The target is a TonB C-terminal domain-containing protein from Hymenobacter sp. DG25B, possibly just one domain of it. The binder, an antibody Fv, sits against its strands, a neighboring loop and a helical stretch.

Target sequence: MRQNYQTYQSLASTVTLRFRIIIMPDGSIKSSDLLDKEFSTDGTEYSSESSLLLEKEARKAIGTLRFAPANRQDTLLLPMKFNIQ

Starting design: VH: EVQLQESGPSLVKPSQTLSLTCSVTGDSVTNFGWSWIRKFPGNKLEYMGYISISGRTYYHPSLKSRISITRDTSKNQYYLQLNSVTTEDTATYYCARYFGDYWGQGTSVTVSS VL: DIVLTQSPATLSVTPGDSVSLSCRASQSIDDELHWYQQKSHESPRLLIKYASQSLSGIPSRFSGSGSGTDFTLSINSVETEDFGMYFCQQRASDPYTFGGGTKLEIK

Predicted starting complex, target first:
């Protein structure tokens, strides 16, 4: 399963949210941080009601991830791309 | 360990272009989106603009006609250019990671004849 | 533009007091309100994100609450290093905006 959950469609615009997830050796999430927010259309907006809801859904989805224990702290870079109406 | 440092002139004459540099250490400029934010006399903060990881830029509507944000990945820096300044542009200018998650030290700029 | 109104403009307290700082948004911003501290001669520091989420390295005496339009930053038992400016920021709608600030000062 790919680390990014892309569903590519021929749509007018998208938003990409890029997260950094820090995973403790026991597999629990230490932190998740937004590193970047980017719309596919040229820069008239970096926020909308649709993108706000998608951001909340992305944070919720990250909260459901489960990771196997390991010998060290790990970093996961996770781009999540969404279509915008 | 991350350090953001603004540099540039402290005094700029009206109608000139204000040019500022943000030097990033401890992180790569290509790993985050980056902002410019300024604080006017009287403690009013204004969000100026953003450059994404892919280099796309987004500007405050009131500044769109005279602002430019760029970056140089080989120097690990990003830049603010503000054209046609007036005394209303007198402020402390900050670079910031993402939309304010971490801030530089700030640089005071006065626009005066 | 979304206007954030912070009150009071100045809050004078004695160390050890517990205080609440208000931020009111001109329209609903759900949980996209973020709090900053700026001490004299320092850069702003993010204290609370998403209205109530704590951050590593921020003292537990700082907490945030609220959603929609009414938000509160609470400081339980103010310490001398807490004096300075406090700002709220919304990231719900373009352009992102800040409140006018509350100055926390020693009585």
């Amino acid at each position: 399963m790919r680390q990014n959950y892309q569903t590519y469609q021929s749509l007018a615009s998208t938003v990409t949210l890029r997260f950094r997830i820090i995973i403790m050796p026991d597999g629990s999430i230490k932190s998740s941080d937004l590193l970047d927010k980017e719309f596919s259309t040229d820069g008239t907006e970096y926020s909308s009601e649709s993108s706000l809801l998608l951001e909340k859904e992305a944070r919720k989805a990250i909260g459901t991830l489960r990771f196997a224990p390991a010998n060290r702290q790990d970093t996961l870079l996770l781009p999540m791309k969404f279509n915008i109406q | 360990e991350v350090q953001l440092q603004e540099s540039g002139p402290s005094l700029v004459k009206p109608s000139q272009t204000l040019s500022l540099t943000c030097s990033v250490t401890g992180d790569s400029v290509t790993n985050f989106g980056w902002s410019w934010i300024r604080k006017f006399p009287g403690n009013k903060l204004e969000y100026m603009g953003y450059i994404s990881i892919s280099g796309r830029t987004y500007y405050h509507p009131s500044l769109k006609s005279r602002i430019s944000i760029t970056r140089d990945t080989s120097k690990n820096q990003y830049y603010l250019q503000l054209n046609s300044v007036t005394t209303e542009d007198t402020a402390t200018y900050y670079c910031a990671r993402y939309f304010g998650d971490y801030w530089g030290q700030g640089t005071s700029v006065t626009v005066s004849s | 533009d979304i206007v954030l109104t912070q009150s009071p403009a100045t809050l004078s307290v004695t160390p050890g007091d517990s205080v609440s700082l208000s931020c009111r948004a001109s329209q609903s911003i759900d949980d996209e309100l973020h709090w900053y501290q700026q001490k004299s001669h320092e850069s702003p520091r993010l204290l609370i994100k998403y209205a109530s989420q704590s951050l590593s390295g921020i003292p537990s005496r700082f907490s945030g609450s609220g959603s929609g339009t009414d938000f509160t930053l609470s400081i339980n038992s103010v310490e001398t290093e807490d004096f300075g400016m406090y700002f709220c920021q919304q990231r719900a709608s373009d352009p992102y905006t800040f409140g006018g600030g509350t100055k926390l000062e020693i009585k």

Structures and changes in binding are all computed here, and none is measured. Numbering is sequential along each chain rather than by an antibody scheme. Binder residues are marked VH or VL, and unmarked residues are the target's. Each mutant is compared with the working design, the best so far.

## Mutant 1

VH F32 packs on R20 and L35. VH R56 touches E38, hydrogen-bonds to the F39 and S40 backbone, and pairs with D42. Is VH F32I + VH R56H bad news for binding?

Prediction: Yes, it's bad news.

The isoleucine touches only L35 and the histidine only E38. Shorter side chains probably cannot span these patches.

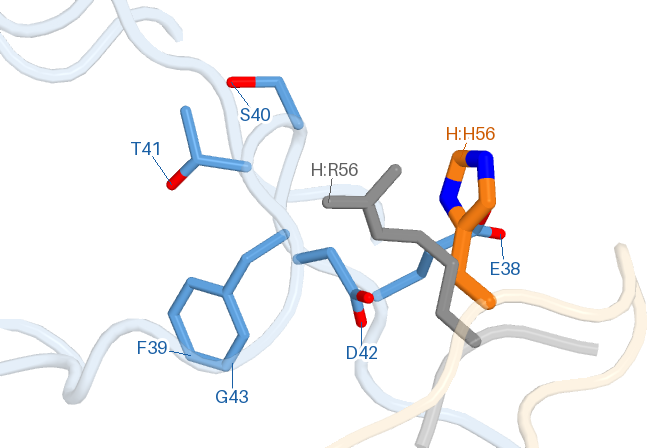
VH R56H is shown near E38, F39 and D42, with the old side chain gray, the new one orange and target residues blue. Each close-up shows one of several predicted models, with close polar atoms joined by dashes; some don't hold up in repeat predictions, and the text doesn't count them.

## Mutant 2

Consider VH R56K + VL S93R, replacing that same arginine and a serine that grazes S47. Does it raise, lower or preserve binding?

Prediction: It raises binding, and both changes enter the working design.

The lysine keeps E38 and the F39 backbone bond, while VL R93 finds no stable partner. Elsewhere, VH I53 gains L35 and VH F99 gains L34, but the contacts offer no clear explanation.

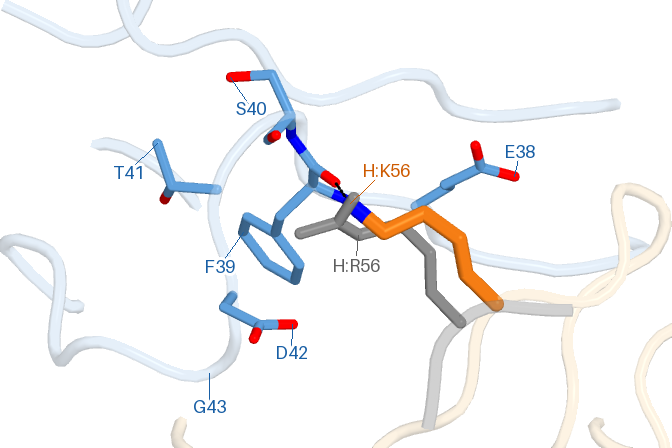
VH R56K is shown beside the target's E38 to G43.

## Mutant 3

VH Y98 lies on L34, L35 and D36, while VL Y50 hydrogen-bonds to E55 and rests on R59. Does VH Y98R + VL Y50W enhance binding?

Prediction: No, it greatly reduces binding.

The arginine bonds to the L34 backbone and packs only on L35. The tryptophan touches E55 and R59 without the hydrogen bond. Either lost tyrosine could be responsible.

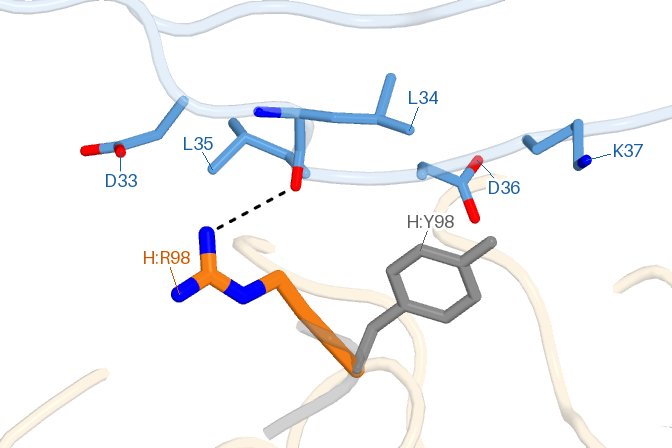
VH Y98R is shown with L34, L35 and D36.

## Mutant 4

VL E32 sits near the like-charged E55, and VL A92 packs on L52. Does VL E32N + VL A92G show enhanced affinity over the working design?

Prediction: Yes, enhanced, and both changes are kept.

The asparagine bonds to the L52 backbone, while the glycine only brushes L52. Relief of charge repulsion is plausible, though the glycine may contribute too.

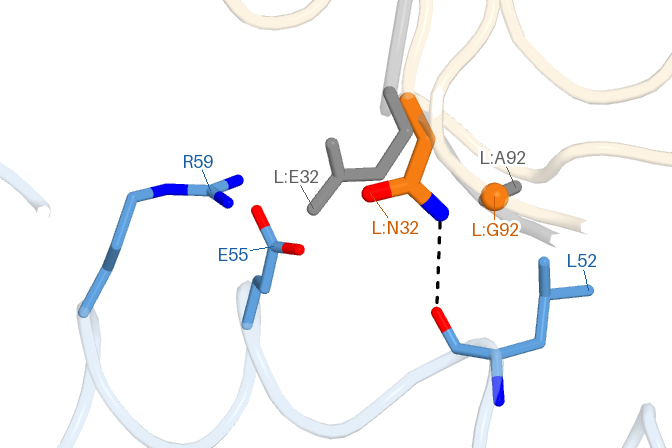
VL E32N + VL A92G is shown near L52, E55 and R59.

## Mutant 5

VL R91 grazes K37 and E55, and VL R93 now packs on L52. If VL R91K + VL R93S were made, would binding suffer?

Prediction: No, it would hold about steady. The working design stays.

The lysine is just as peripheral, and the serine trades L52 for a hydrogen bond to S47. Neither arginine appears essential.

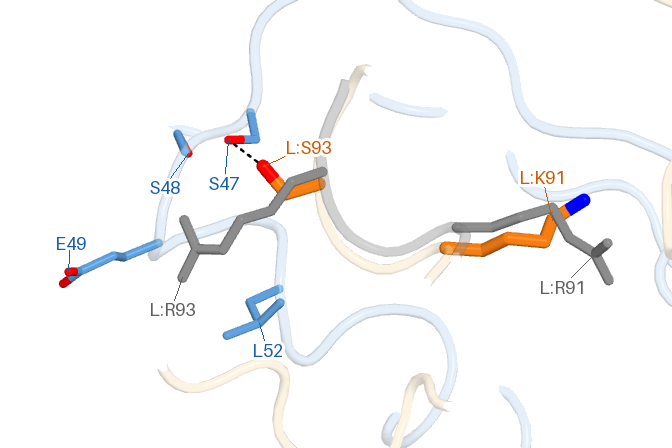
VL R91K + VL R93S is shown with S47, S48, E49 and L52.

## Mutant 6

VH Y98 covers L34 to D36, while VL D31 touches K56 and pairs with R59. Would VH Y98I + VL D31W hurt how the binder sticks?

Prediction: Yes, it should hurt badly.

The isoleucine reaches only D36. The tryptophan lies on E55 and K56 but cannot form the salt bridge. Lost strand coverage and lost charge pairing may both matter.

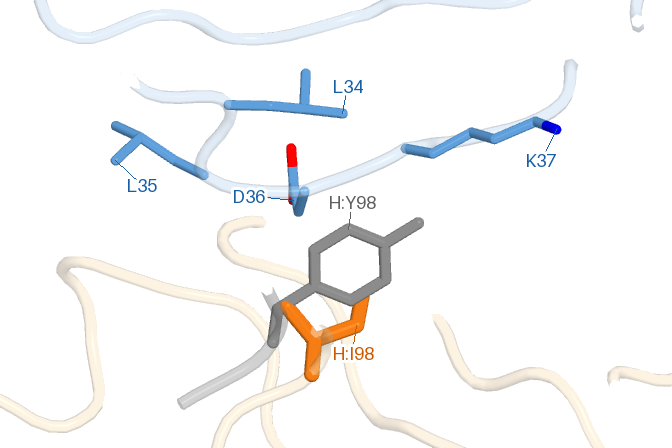
VH Y98I is shown beside the target's L34 to K37.

## Mutant 7

VL G92 just brushes L52, as VL Y96 does K37. Is VL G92D + VL Y96I bad news for binding?

Prediction: Yes, very bad news.

The complex cannot be modelled reliably, so the new contacts are unknown. A charge beside the nonpolar L52 could be costly, as could losing a ring that supports the loop.

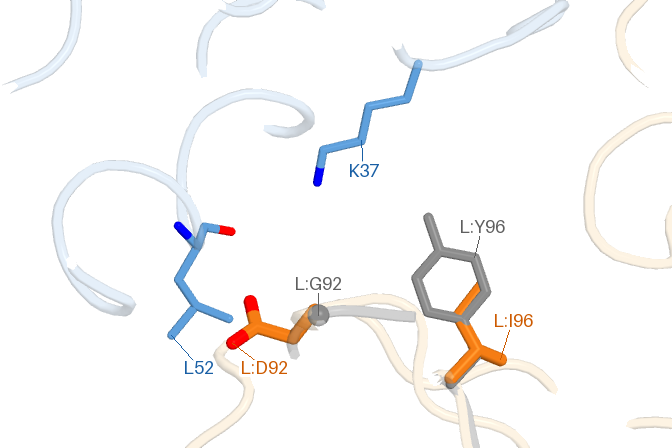
VL G92D + VL Y96I is laid onto the working design's pose near K37 and L52.

## Mutant 8

VH F32 rests on R20 and L35, and VH R97 sits near the like-charged R20. Consider VH F32W + VH R97W. Does binding rise, fall or hold?

Prediction: It falls.

Both tryptophans pack on R20 and L35, and VH W32 also reaches F19 and L77. The added contact does not explain the loss, though two large rings may crowd each other.

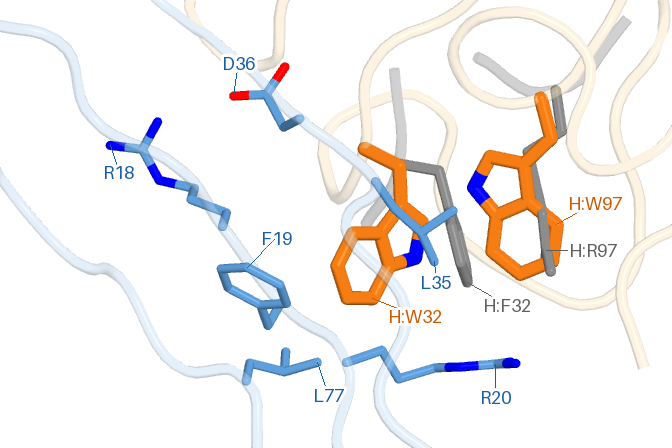
VH F32W + VH R97W is shown with F19, R20, L35 and L77.

## Mutant 9

VH F32 still lies against R20 and L35, while VL D94 now has no lasting target contact. Does VH F32D + VL D94F enhance binding?

Prediction: Yes, it enhances binding, and both changes carry forward.

The aspartate forms a salt bridge with R20, and the phenylalanine packs on E45 and Y46. VH Y59 and VH P61 also engage Y46. Charge pairing and aromatic packing both suit these spots, so neither earns sole credit.

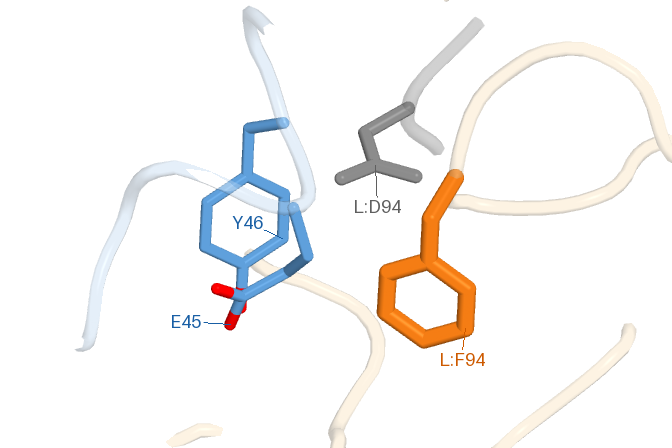
VL D94F is shown beside E45 and Y46.

## Mutant 10

VL Y50 bonds to E55 and packs on it and R59, while VL Y96 skims K37. Does VL Y50G + VL Y96F show enhanced affinity?

Prediction: No, diminished.

The phenylalanine reaches Y46, but the glycine holds nothing, and VH Y59 and VH P61 release Y46. Uncovering the helix is a likely cost.

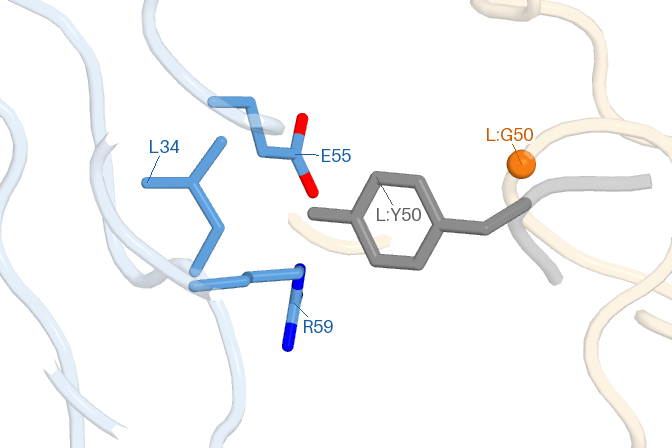
VL Y50G is shown with L34, E55 and R59.

## Mutant 11

VL Y50 holds E55 and R59, and VL F94 lies on E45 and Y46. If VL Y50S + VL F94R were made, would binding suffer?

Prediction: Yes, severely.

The serine scarcely reaches R59. The arginine bonds to the K37 backbone and touches F39 and Y46, but VH G33 loses its backbone bond to L35. Removing both rings may unsettle the fit.

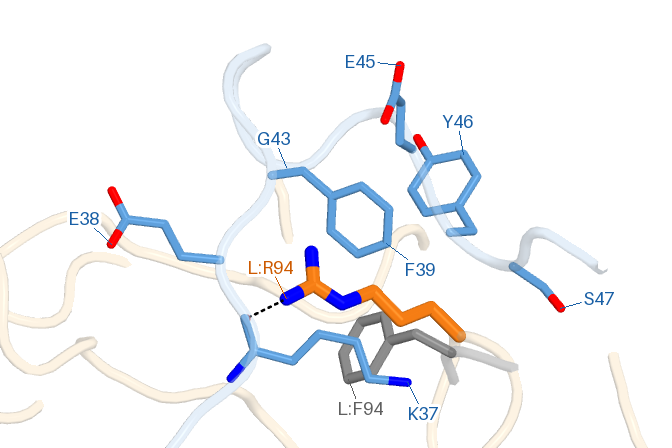
VL F94R is shown with K37, F39, E45 and Y46.

## Mutant 12

VH F99 packs on L34, and VL F94 on E45 and Y46. Would VH F99I + VL F94Y hurt binding?

Prediction: No, likely no real effect. Neither change is adopted.

The isoleucine shifts to D33 and L35, and the tyrosine keeps the same partners. Both positions seem to tolerate a similar side chain.

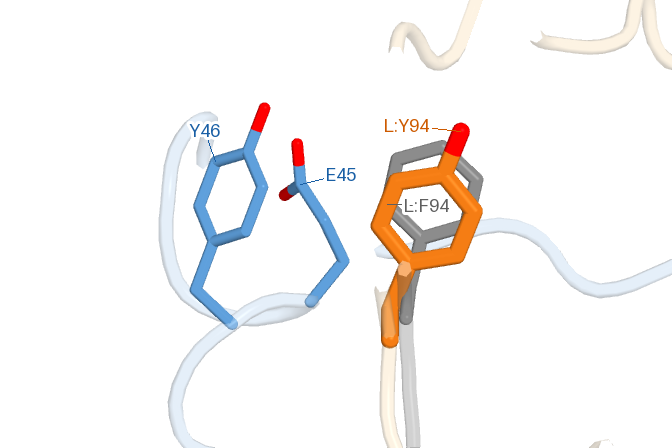
VL F94Y is shown against E45 and Y46.

## Mutant 13

VH R97 remains near R20, and VH Y98 spans L34 to D36. Is VH R97E + VH Y98H bad news for binding?

Prediction: Yes, seriously bad.

The glutamate pairs with R20, but the histidine hardly touches the strand. Bonds from VH G33 to L35 and VH S52 to E38 vanish. A new salt bridge apparently cannot offset a loosened grip on the strand.

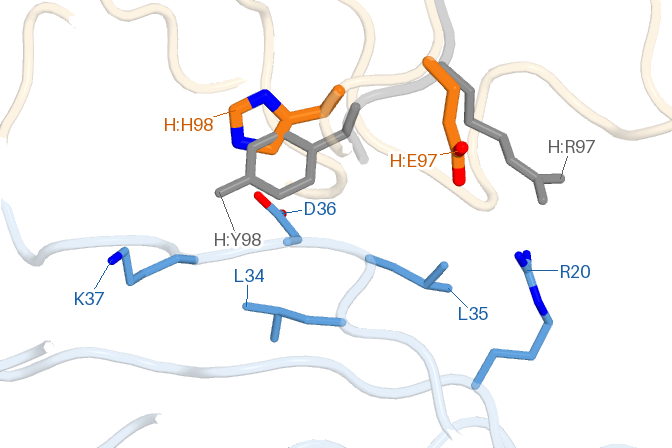
VH R97E + VH Y98H is shown with R20, L35 and D36.

## Mutant 14

Consider VH Y98F + VL Y50F, removing the hydroxyls from the tyrosines on L34 to D36 and on E55 and R59. Does this raise, lower or preserve binding?

Prediction: It lowers binding.

VH F98 keeps its packing and adds K37, whereas VL F50 retains only R59. The lost hydrogen bond to E55 is a reasonable suspect, although it is not tested alone.

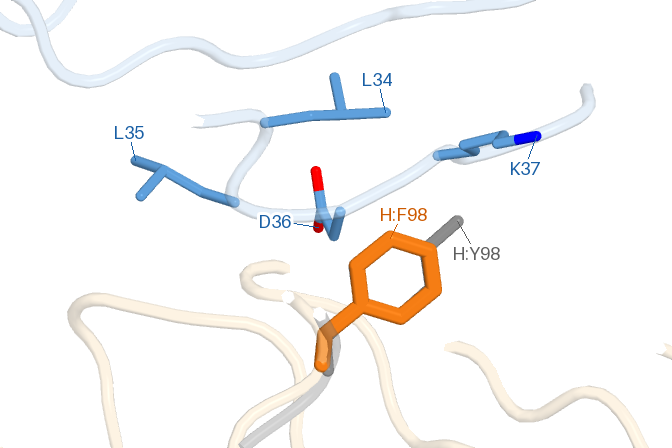
VH Y98F is shown along the target's L34 to K37.

## Mutant 15

VL N32 packs on L52, and VL P95 grazes Y46. Does VL N32K + VL P95E enhance binding?

Prediction: No, it sharply reduces binding.

The lysine bonds to the L52 backbone and touches E55, while the glutamate finds no partner. VH K56 loses its salt bridge to D42, and VH Y59 its bond to Y46. The proline may be needed to shape its loop.

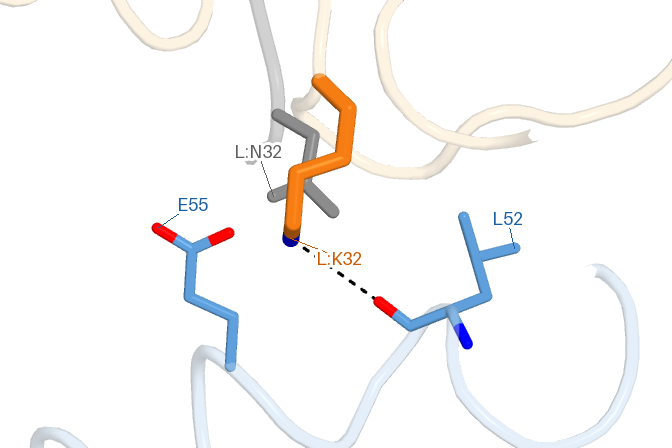
VL N32K is shown near L52 and E55.

## Mutant 16

VH G33 bonds backbone to backbone with L35, and the VH Y59 backbone bonds to Y46. Does VH G33L + VH Y59M show enhanced affinity?

Prediction: No, greatly diminished.

No dependable binding arrangement emerges. Leucine may block the close approach that glycine allows, but the methionine cannot be ruled out.

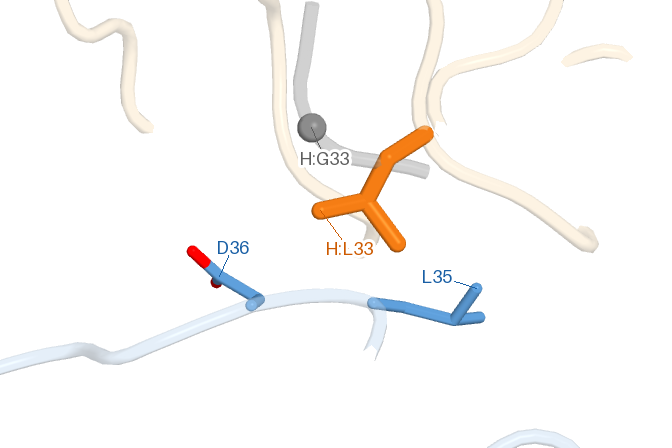
VH G33L is shown with L35 and D36.

## Mutant 17

VH S54 hydrogen-bonds to E38. VH Y58 packs on E38, F39 and E45 and bonds to the F39 backbone. If VH S54D + VH Y58Q were made, would binding suffer?

Prediction: Yes, it would.

The aspartate pairs with R18 but sits near the like-charged E38, and the glutamine keeps only packing on F39. Repulsion and lost coverage probably outweigh the new pairing.

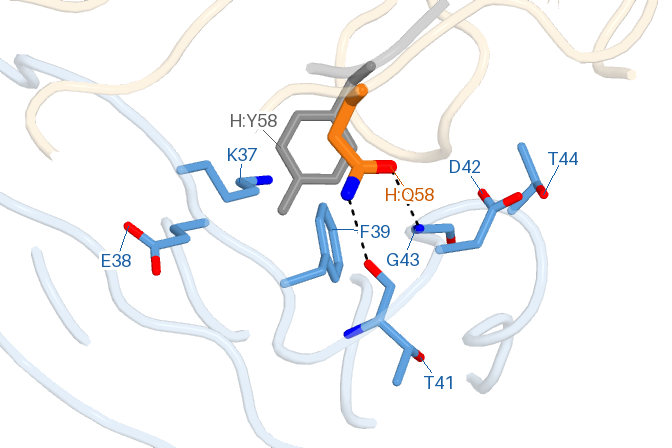
VH Y58Q is shown near E38, F39 and D42.

## What the target wants

The best design is mutant 9, which carries VH F32D + VH R56K and VL E32N + VL A92G + VL S93R + VL D94F. Its interface is modelled with confidence, and it is predicted to bind far better than the start.

Final design: VH: EVQLQESGPSLVKPSQTLSLTCSVTGDSVTNDGWSWIRKFPGNKLEYMGYISISGKTYYHPSLKSRISITRDTSKNQYYLQLNSVTTEDTATYYCARYFGDYWGQGTSVTVSS VL: DIVLTQSPATLSVTPGDSVSLSCRASQSIDDNLHWYQQKSHESPRLLIKYASQSLSGIPSRFSGSGSGTDFTLSINSVETEDFGMYFCQQRGRFPYTFGGGTKLEIK

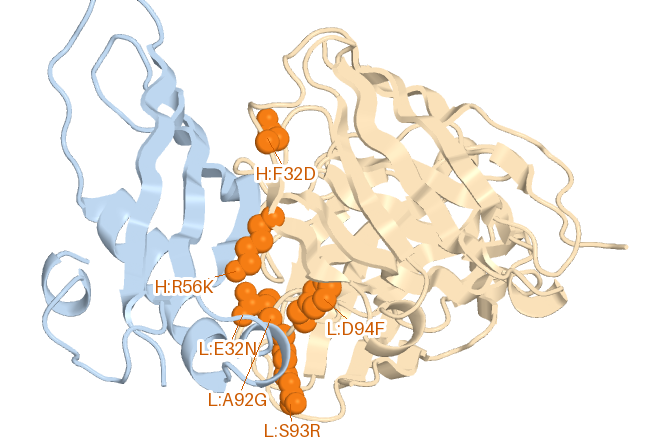
The final complex is shown with the target pale blue, the binder pale orange and the changed side chains as orange spheres.

Since every mutant pairs two changes, single-position preferences are inferences. Along the strand from L34 to E38, the predictions favor glycine at VH 33, tyrosine at VH 98, and serines at VH 52 and VH 54 bonding to E38. Around it, they favor aspartate at VH 32 facing R20, lysine at VH 56 toward D42, and tyrosine at VH 58 over F39.

On the helical side, they favor phenylalanine or tyrosine at VL 94 against Y46, tyrosine at VL 50 for E55, and neutral asparagine at VL 32. Aspartates at VL 30 and VL 31 complement K56 and R59.

The predictions weigh against bulk at VH 32 or VH 33, acids next to E38 or E55, replacing the proline at VL 95, and giving up a well-placed tyrosine for a new salt bridge.